Mutations in an antibody Fv against GfV-B65-ORF1

The target was GfV-B65-ORF1, from Ichnoviriform: MIICLSLFFRSSIATMSGHLGGSEWVDKLVADIIACDNELQAYTQLEKIGTDEKIKMATIRAKKEMLIVELRRAVRFWSVVPAYIKDIILSSTM

The starting Fv, numbered sequentially along each chain: VH: QVQLQQSGAEVKKPGESLKISCKGSGYDFTFHWIGWVRQMPGKGLEWMGIILPLVSLTRYSPSFQGQVTISADKSISTAYMQWSSLKASDTAMYYCARDIDEGDGLDFPFLIEAFDIWGQGTMVTVSS VL: DIQMTQSPSTLSASVGDRVTITCRASQSVKNNRAWYQQKPGKAPKLLIYQASTLQSGVPSRFSGSESGTEFTLTISSLQPDDFATYYCQQYFAGIFTFGQGTKLEIK

Computed backbone of the complex, before any changes:
């Protein structure tokens, strides 16, 4: 289990840190994070939120947190990180 | 001056392709959603789709999914709509419009709300 | 699919009148409703967003409200410049929906 996860993670990291694909990968991560926020926005517009909606919202938030972790890793060696990316990353910390 | 400038009127035949443009100026184009709205002659407003140029995140109305392609080139602050094969029923006025929300919120950046700036419209006439 | 019914389709009124235009949606949502004014040959103009927030440069005689599935545009004292077609709009879950419009005509 640990070896398989480590090999998969290393392959993903090598691909994400690849030069020509790095900016495109970051754009995809940002797009997926924004899509999570748009989906969460719909739940904030409902007058009533039951147990099913709360579970779906928590699932979307967990996905967003995972995407932010990947985004932070994808830009960690950038000499300049755009402000909108910094703001997205900060939204996951306290 | 914040504005959206659309490409000029088009007269086309059925089966022809078309790409119309919407150029934003006076604001940071990449951080605002751009929507496209159709108005058939004498009819109301119909939402077609929306794009966030920052990351090319695109959504379509179910009524228009697969019928048009929405895209943007953020390097020249321009959004596009294109048809691969026009029909006579595509005769309409087409507006682009900017969503009022800026991408600077910390909790829910890039929200979608309402269209505050509209292009002048592009009239498309498709007739045999 | 979200259904939107705007009423009335046509409204005749005189300068100085108080007029109300109503939209009813199939779902009860909050804060993401807007109103637009359109004059012949012109693009729509945003009047109100978030149900009740007045857009910059729009006269204070325009106001909006919402309750449940219903939201309204009110013009407190009609002016000659206000004769136009009005559209409501709702954004919900990735979908923009426009009402069919209300043509506001002089008497």
């Amino acid at each position: 289990m640990i070896i398989c996860l480590s090999l998969f993670f290393r392959s993903s990291i090598a691909t994400m840190s690849g030069h020509l694909g790095g900016s495109e990968w970051v754009d995809k991560l940002v797009a997926d994070i924004i899509a999570c926020d748009n989906e969460l926005q719909a739940y904030t517009q409902l007058e009533k939120i039951g147990t099913d909606e709360k579970i779906k919202m928590a699932t979307i938030r967990a996905k967003k947190e995972m995407l932010i972790v990947e985004l932070r890793r994808a830009v960690r060696f950038w000499s300049v990180v755009p402000a909108y990316i910094k703001d997205i990353i900060l939204s996951s910390t306290m | 001056q914040v504005q959206l400038q659309q490409s000029g009127a088009e007269v086309k035949k059925p089966g022809e392709s078309l790409k119309i443009s919407c150029k934003g100026s006076g604001y940071d184009f990449t951080f605002h959603w751009i929507g496209w709205v159709r108005q058939m002659p004498g009819k109301g407003l119909e939402w077609m789709g929306i794009i966030l140029p920052l990351v090319s995140l695109t959504r379509y109305s179910p009524s228009f999914q697969g019928q048009v392609t929405i895209s943007a080139d953020k390097s020249i602050s321009t959004a596009y709509m294109q048809w691969s094969s026009l029909k006579a029923s595509d005769t309409a006025m087409y507006y682009c419009a900017r969503d009022i929300d800026e991408g600077d919120g910390l909790d829910f950046p890039f929200l979608i709300e309402a269209f505050d700036i509209w292009g002048q419209g592009t009239m498309v006439t498709v007739s045999s | 699919d979200i259904q939107m019914t705007q009423s009335p389709s046509t409204l005749s009124a005189s300068v100085g009148d108080r007029v109300t235009i109503t939209c009813r949606a199939s779902q009860s949502v909050k804060n993401n409703r807007a109103w637009y004014q359109q004059k012949p040959g012109k693009a729509p103009k945003l009047l109100i967003y978030q149900a009740s927030t007045l857009q910059s440069g729009v006269p204070s005689r325009f106001s909006g409200s919402e309750s449940g599935t219903e939201f309204t545009l009110t013009i407190s004292s009609l002016q000659p410049d206000d004769f136009a077609t009005y559209y409501c709009q709702q954004y919900f879950a990735g979908i923009f929906t426009f009402g069919q419009g209300t043509k506001l005509e002089i008497k």

All structures and binding effects described here were computed, and none was measured.

1. Carrying heavy-chain L106F and F108W and light-chain V29P, the binder was predicted to attach less firmly than the starting design. Heavy-chain W108 added target Q41 to the phenylalanine's contacts with D37, L40 and T44, and light-chain P29 settled against target Q45. However, heavy-chain F106 lost the leucine's faint contact with target D87 and S91, and light-chain F92 left target A42. The local gains apparently did not offset the losses, and the starting design was kept.

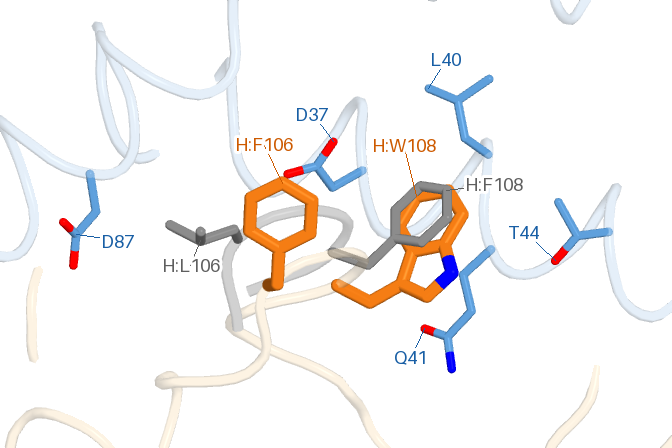
Heavy-chain F108W and L106F near target D37, L40, Q41, T44 and D87, with old side chains gray, new ones orange and target residues blue. Throughout, dashed lines are the polar contacts of just the one model drawn; the text goes by what most predictions agree on, which may be fewer bonds.

2. With heavy-chain D107P and E113S in place, the binder appeared in the model to outbind the starting design. In the third heavy-chain loop, CDR-H3, P107 only grazed target D37 and K64, as the aspartate had, along with S91. Position 113 had no lasting contact before or after. The contacts therefore did not explain the gain, although proline may have stiffened the loop, and losing two negative charges may have eased the approach to target D37. Both mutations were carried forward.

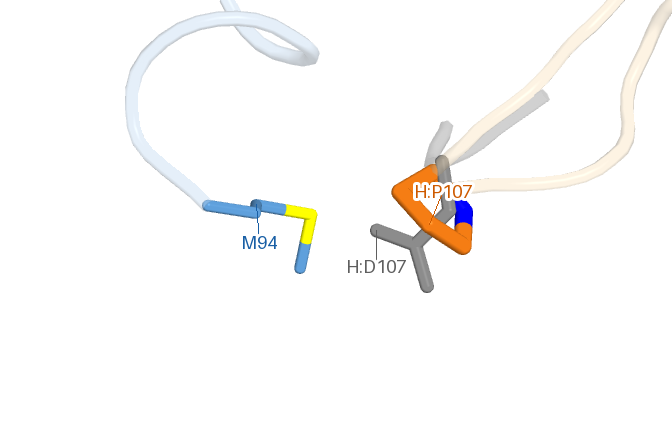
Heavy-chain D107P, shown with target M94.

3. The model suggested that heavy-chain V55D and F108P severely hindered recognition of the target. In the best design so far, V55 of CDR-H2 had rested on target D27, V30 and A31, and F108 on target D37. The mutant could not be placed reliably, so its contacts were unknown. An aspartate would plausibly suit neither the nonpolar patch nor the neighboring acid, while proline removed an aromatic ring and constrained the backbone. Either could have been responsible.

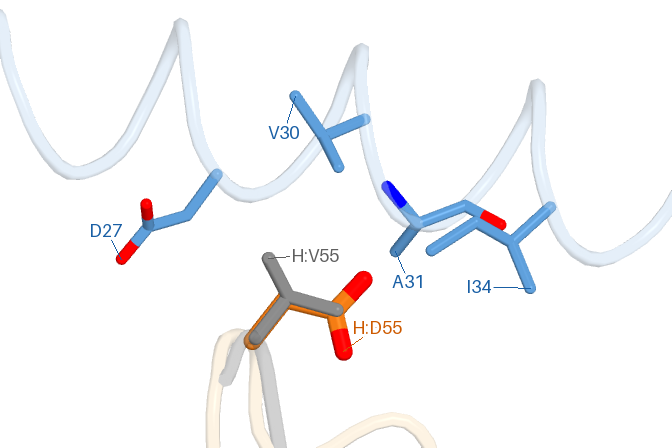
Heavy-chain V55D overlaid on the earlier design's pose, with target D27, V30, A31 and I34.

4. Heavy-chain V55G and L57F with light-chain S28Q yielded a much looser predicted binder. Again no dependable binding geometry emerged. Heavy-chain V55 and L57 had together covered target D27, V30, A31 and I34, and light-chain S28 had hydrogen-bonded to target E47. Glycine may have left a gap against the helix, and the two larger residues may have fitted poorly, but their effects could not be separated.

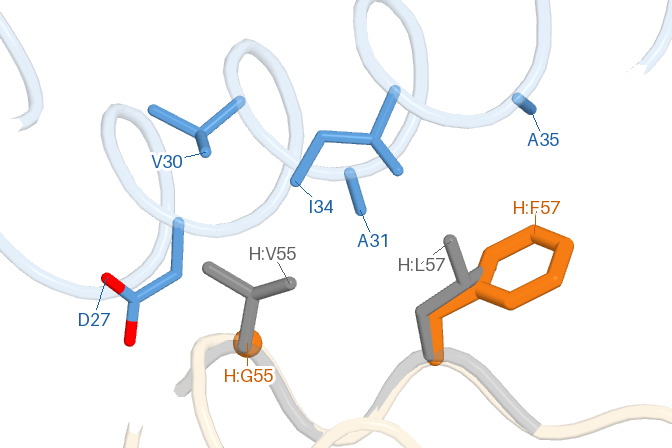
Heavy-chain V55G and L57F overlaid on the earlier design's pose, with target D27, V30, A31, I34 and A35.

5. The mutant with heavy-chain R59S and light-chain K30G showed a large loss in computed affinity. Light-chain G30 kept the backbone-to-backbone hydrogen bond with target Q45 but lost the lysine's packing and second bond there. Heavy-chain residue 59, previously just brushing target A35, met target I2 as the binder shifted. Light-chain N32 and Y91 also lost their hold on target Q45, and heavy-chain I112 its bond to target Q41. The lysine may have supported this wider network.

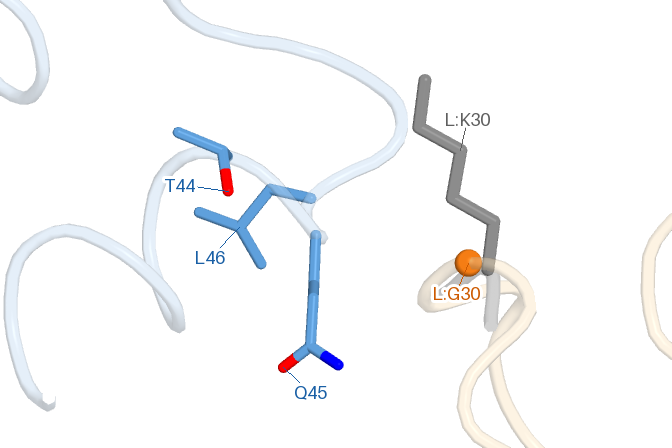
Light-chain K30G beside target T44, Q45 and L46.

6. Carrying heavy-chain F110Y and I112G, the binder was expected to attach less firmly than the best design so far. F110 had packed against target I34 and bonded through its backbone to target N38, whereas Y110 lay against target Q41 instead. G112 lost the backbone hydrogen bond to Q41. Heavy-chain L111 also left that residue, and light-chain K30 stopped packing on target Q45. A flexible glycine may have let this stretch of CDR-H3 slip.

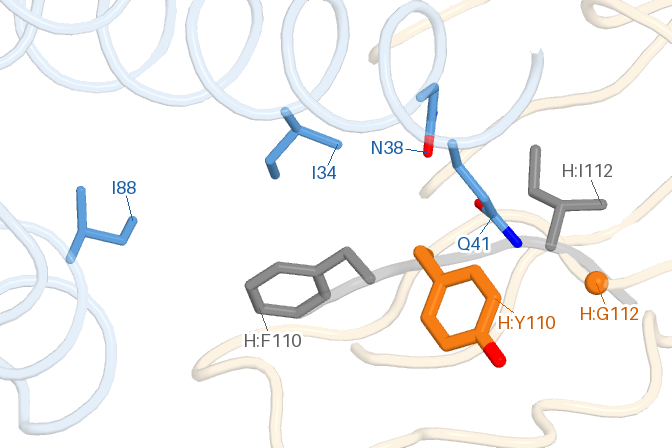
Heavy-chain F110Y and I112G with target I34, N38, Q41 and I88.

7. With heavy-chain W33N and P107Y in place, the modelled binder underperformed the best design so far. Y107 gained packing against target D87, but N33 lost the tryptophan's light contact with target I34 and N38. Heavy-chain L57 came away from target A31, and light-chain N32 from target Q45. The tryptophan or the proline may have helped shape the loops despite touching the target so little.

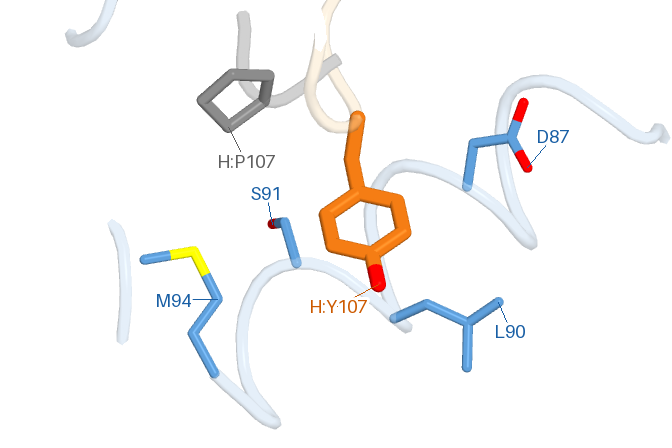
Heavy-chain P107Y with target D87, L90, S91 and M94, the earlier binder overlaid on the new pose.

8. The model suggested that heavy-chain F110Y and light-chain Y91W greatly hindered recognition. Heavy-chain Y110 stayed on target I34 but lacked the backbone bond to N38. In CDR-L3, W91 lost the tyrosine's backbone bond to target Q45 and only skimmed Q41 and Q45, while light-chain K30 lost its packing on Q45. The larger indole may have fitted badly between the loops and the helix.

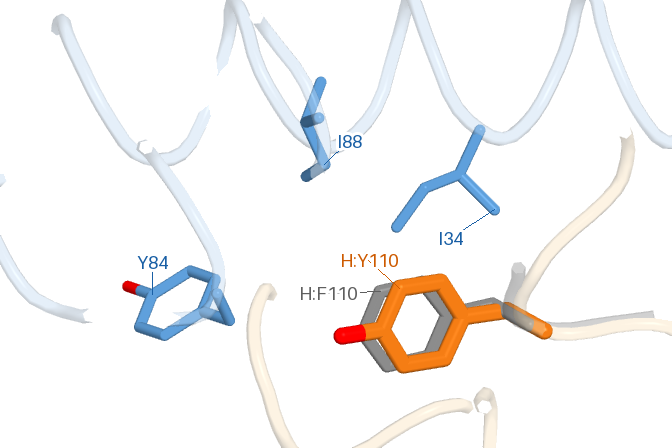
Heavy-chain F110Y with target I34, Y84 and I88.

9. Heavy-chain D104R, F110Y and I112L together yielded a tighter predicted binder. This time Y110 kept both the packing on target I34 and the backbone bond to N38. L112 preserved the backbone bond to target Q41, and light-chain Y91 gained packing there. Residue 104 made no stable contact with either charge. Tyrosine at 110 was thus compatible with improvement, which suggested that its partners had mattered in mutants 6 and 8. No mutation could be credited alone, and all three were carried forward.

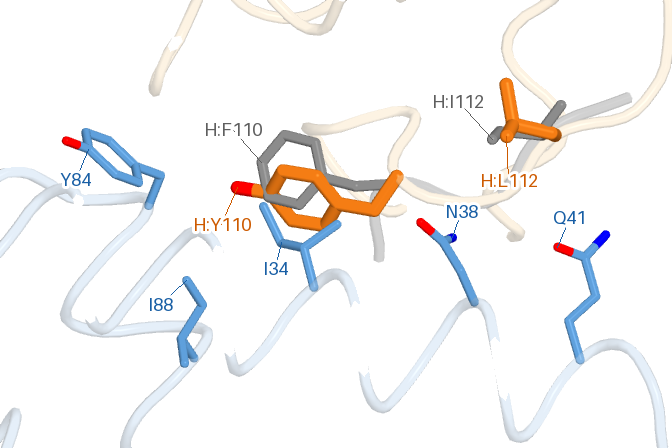
Heavy-chain F110Y and I112L with target I34, N38, Q41, Y84 and I88.

10. The mutant with heavy-chain L111D and light-chain F92V showed a large drop in predicted affinity. Heavy-chain L111 had lain across target D37 and Q41, and light-chain F92 across target A42, Q45 and L46. Their replacements merely grazed Q41 and Q45, respectively. The binder shifted, light-chain Y91 lost its contacts with both glutamines, and heavy-chain L57 left target A31. The aspartate was probably unwelcome beside target D37, and valine probably too short to replace the ring.

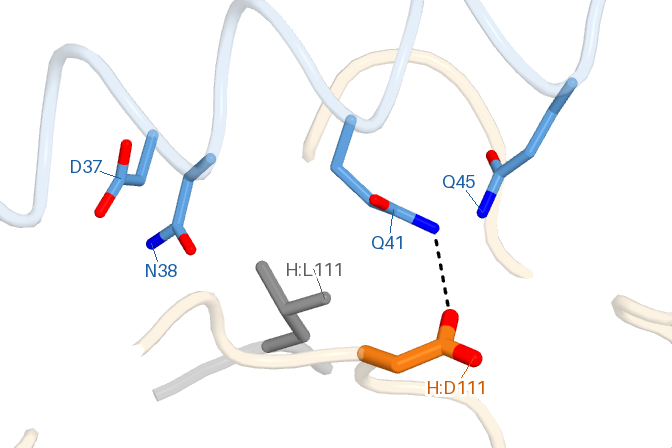
Heavy-chain L111D with target D37, N38, Q41 and Q45.

11. Carrying heavy-chain L112V and light-chain F92M, the binder was predicted to attach far less firmly. Light-chain M92 made only slight contact with target Q45 and L46, and none with A42. The backbone bond to target Q41 passed from heavy-chain residue 112 to L111, while heavy-chain Y110 lost target I34 and N38 and heavy-chain L57 lost target A31. Although both mutations preserved hydrophobic character, shape seemed to matter as well.

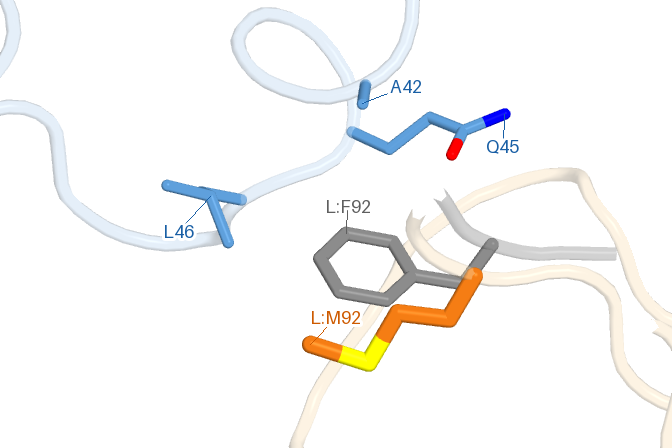
Light-chain F92M with target A42, Q45 and L46.

12. With heavy-chain P109R and light-chain K30R in place, the binder appeared in the model to outbind the best design so far. Heavy-chain P109 had made no steady contact, but R109 formed a salt bridge with target D87 and a backbone hydrogen bond to target D37. Unlike proline, arginine offers both a positive charge and a backbone NH. Light-chain R30 kept both hydrogen bonds to target Q45, added one to the backbone of L46, and packed against E47 instead of Q45. Both arginines plausibly suited their acidic surroundings, and both were carried forward.

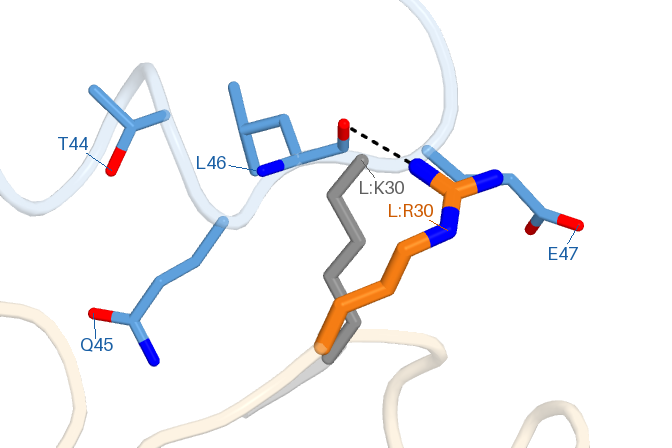
Light-chain K30R with target T44, Q45, L46 and E47.

13. The model suggested that heavy-chain F108Y and light-chain Y91D hindered recognition. Heavy-chain F108 had packed against target D37 and L40, whereas Y108 only brushed D37. Light-chain D91 kept the backbone bond to target Q45 but lost the packing on Q41. The binder shifted, and heavy-chain Y110, L111 and L112 lost contacts with target N38, D37 and Q41, respectively. The added hydroxyl or the missing light-chain ring could have unsettled CDR-H3.

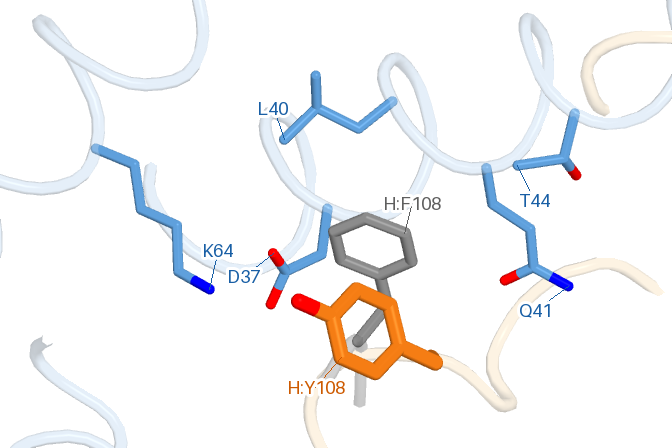
Heavy-chain F108Y with target D37, L40, Q41, T44 and K64.

14. Heavy-chain W33Y and light-chain Y91N yielded a looser predicted binder despite new hydrogen bonds. Heavy-chain Y33 bonded to target N38, which the tryptophan had scarcely reached, and the backbone of light-chain A93 bonded to target Q45. Light-chain N91 kept its own bond to Q45 but no longer covered Q41. Heavy-chain L52 left target I34, and, as in mutant 13, heavy-chain Y110 lost target N38 and L111 lost target D37. This recurrence suggested that light-chain Y91 helped to brace CDR-H3.

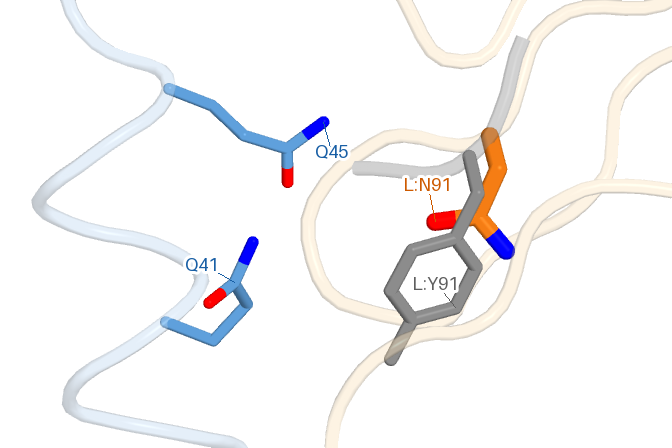
Light-chain Y91N with target Q41 and Q45.

15. The mutant with heavy-chain R59K and L111I and light-chain F92L showed a loss in computed affinity. Heavy-chain K59 bonded to target N38, as the arginine did in the best design so far, but I111 retained only target Q41 and lost D37. Light-chain L92 reached target Q45 but not A42 or L46, and light-chain R30 lost one bond to Q45 and another to L46. Even these conservative mutations seemed to leave the helix less well covered.

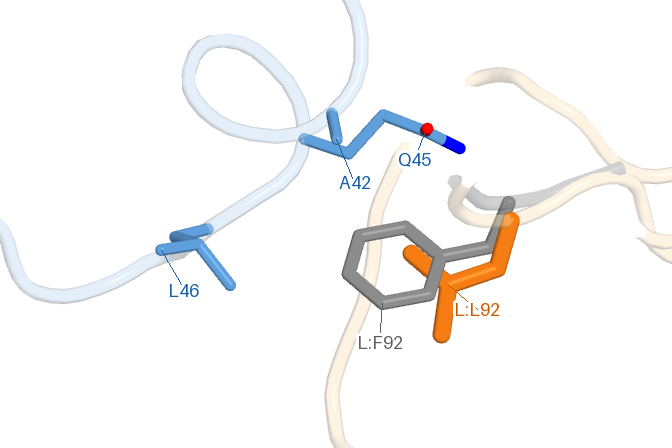
Light-chain F92L with target A42, Q45 and L46.

The best design overall was mutant 12, which had a confidently modelled interface and was predicted to bind far better than the starting design. It carried heavy-chain D104R, D107P, P109R, F110Y, I112L and E113S, and light-chain K30R.

Its sequence was: VH: QVQLQQSGAEVKKPGESLKISCKGSGYDFTFHWIGWVRQMPGKGLEWMGIILPLVSLTRYSPSFQGQVTISADKSISTAYMQWSSLKASDTAMYYCARDIDEGRGLPFRYLLSAFDIWGQGTMVTVSS VL: DIQMTQSPSTLSASVGDRVTITCRASQSVRNNRAWYQQKPGKAPKLLIYQASTLQSGVPSRFSGSESGTEFTLTISSLQPDDFATYYCQQYFAGIFTFGQGTKLEIK

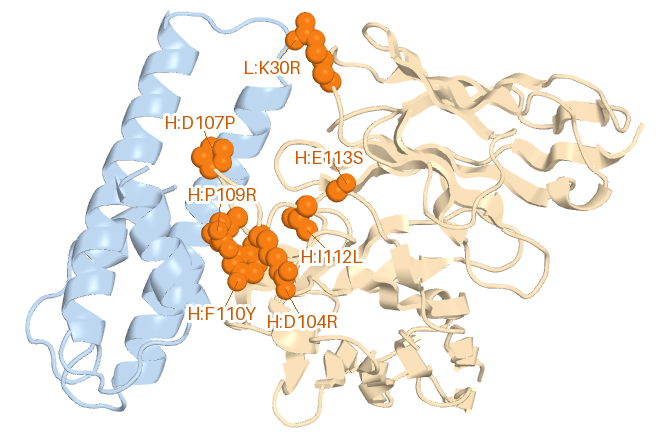
The final complex, with the target pale blue, the binder pale orange and side chains differing from the start as orange spheres.

The predictions favored a binder that followed the target helix from D27 to Q45 and reached the adjoining L46 and E47, although mutations were always tested in groups and single-position preferences remained inferences. At one end, aliphatic heavy-chain L52, V55 and L57 covered the patch around target V30, A31 and I34, while heavy-chain F31 and L54 packed against target Y84. In the middle, heavy-chain F108 and L111 lay on target D37, L40 and Q41, with an aromatic ring at 110 against target I34 and R59 bonded to target N38. Backbone bonds from CDR-H3 to target D37, N38 and Q41 completed this region, and only leucine or isoleucine at heavy-chain 112 kept that position's bond to Q41.

At the other end, the predictions favored tyrosine at light-chain 91 and phenylalanine at 92 around target Q41, A42, Q45 and L46, with light-chain N32 on Q45 and S28 bonded to target E47. Arginines at heavy-chain 109 and light-chain 30 suited the surroundings of target D87 and E47. The changes to avoid were aspartate near target D27 or D37, glycine at contacting positions, aliphatic substitutes for light-chain F92, and larger or smaller replacements for light-chain Y91. A new contact was generally not enough when existing packing and backbone bonds were lost with it.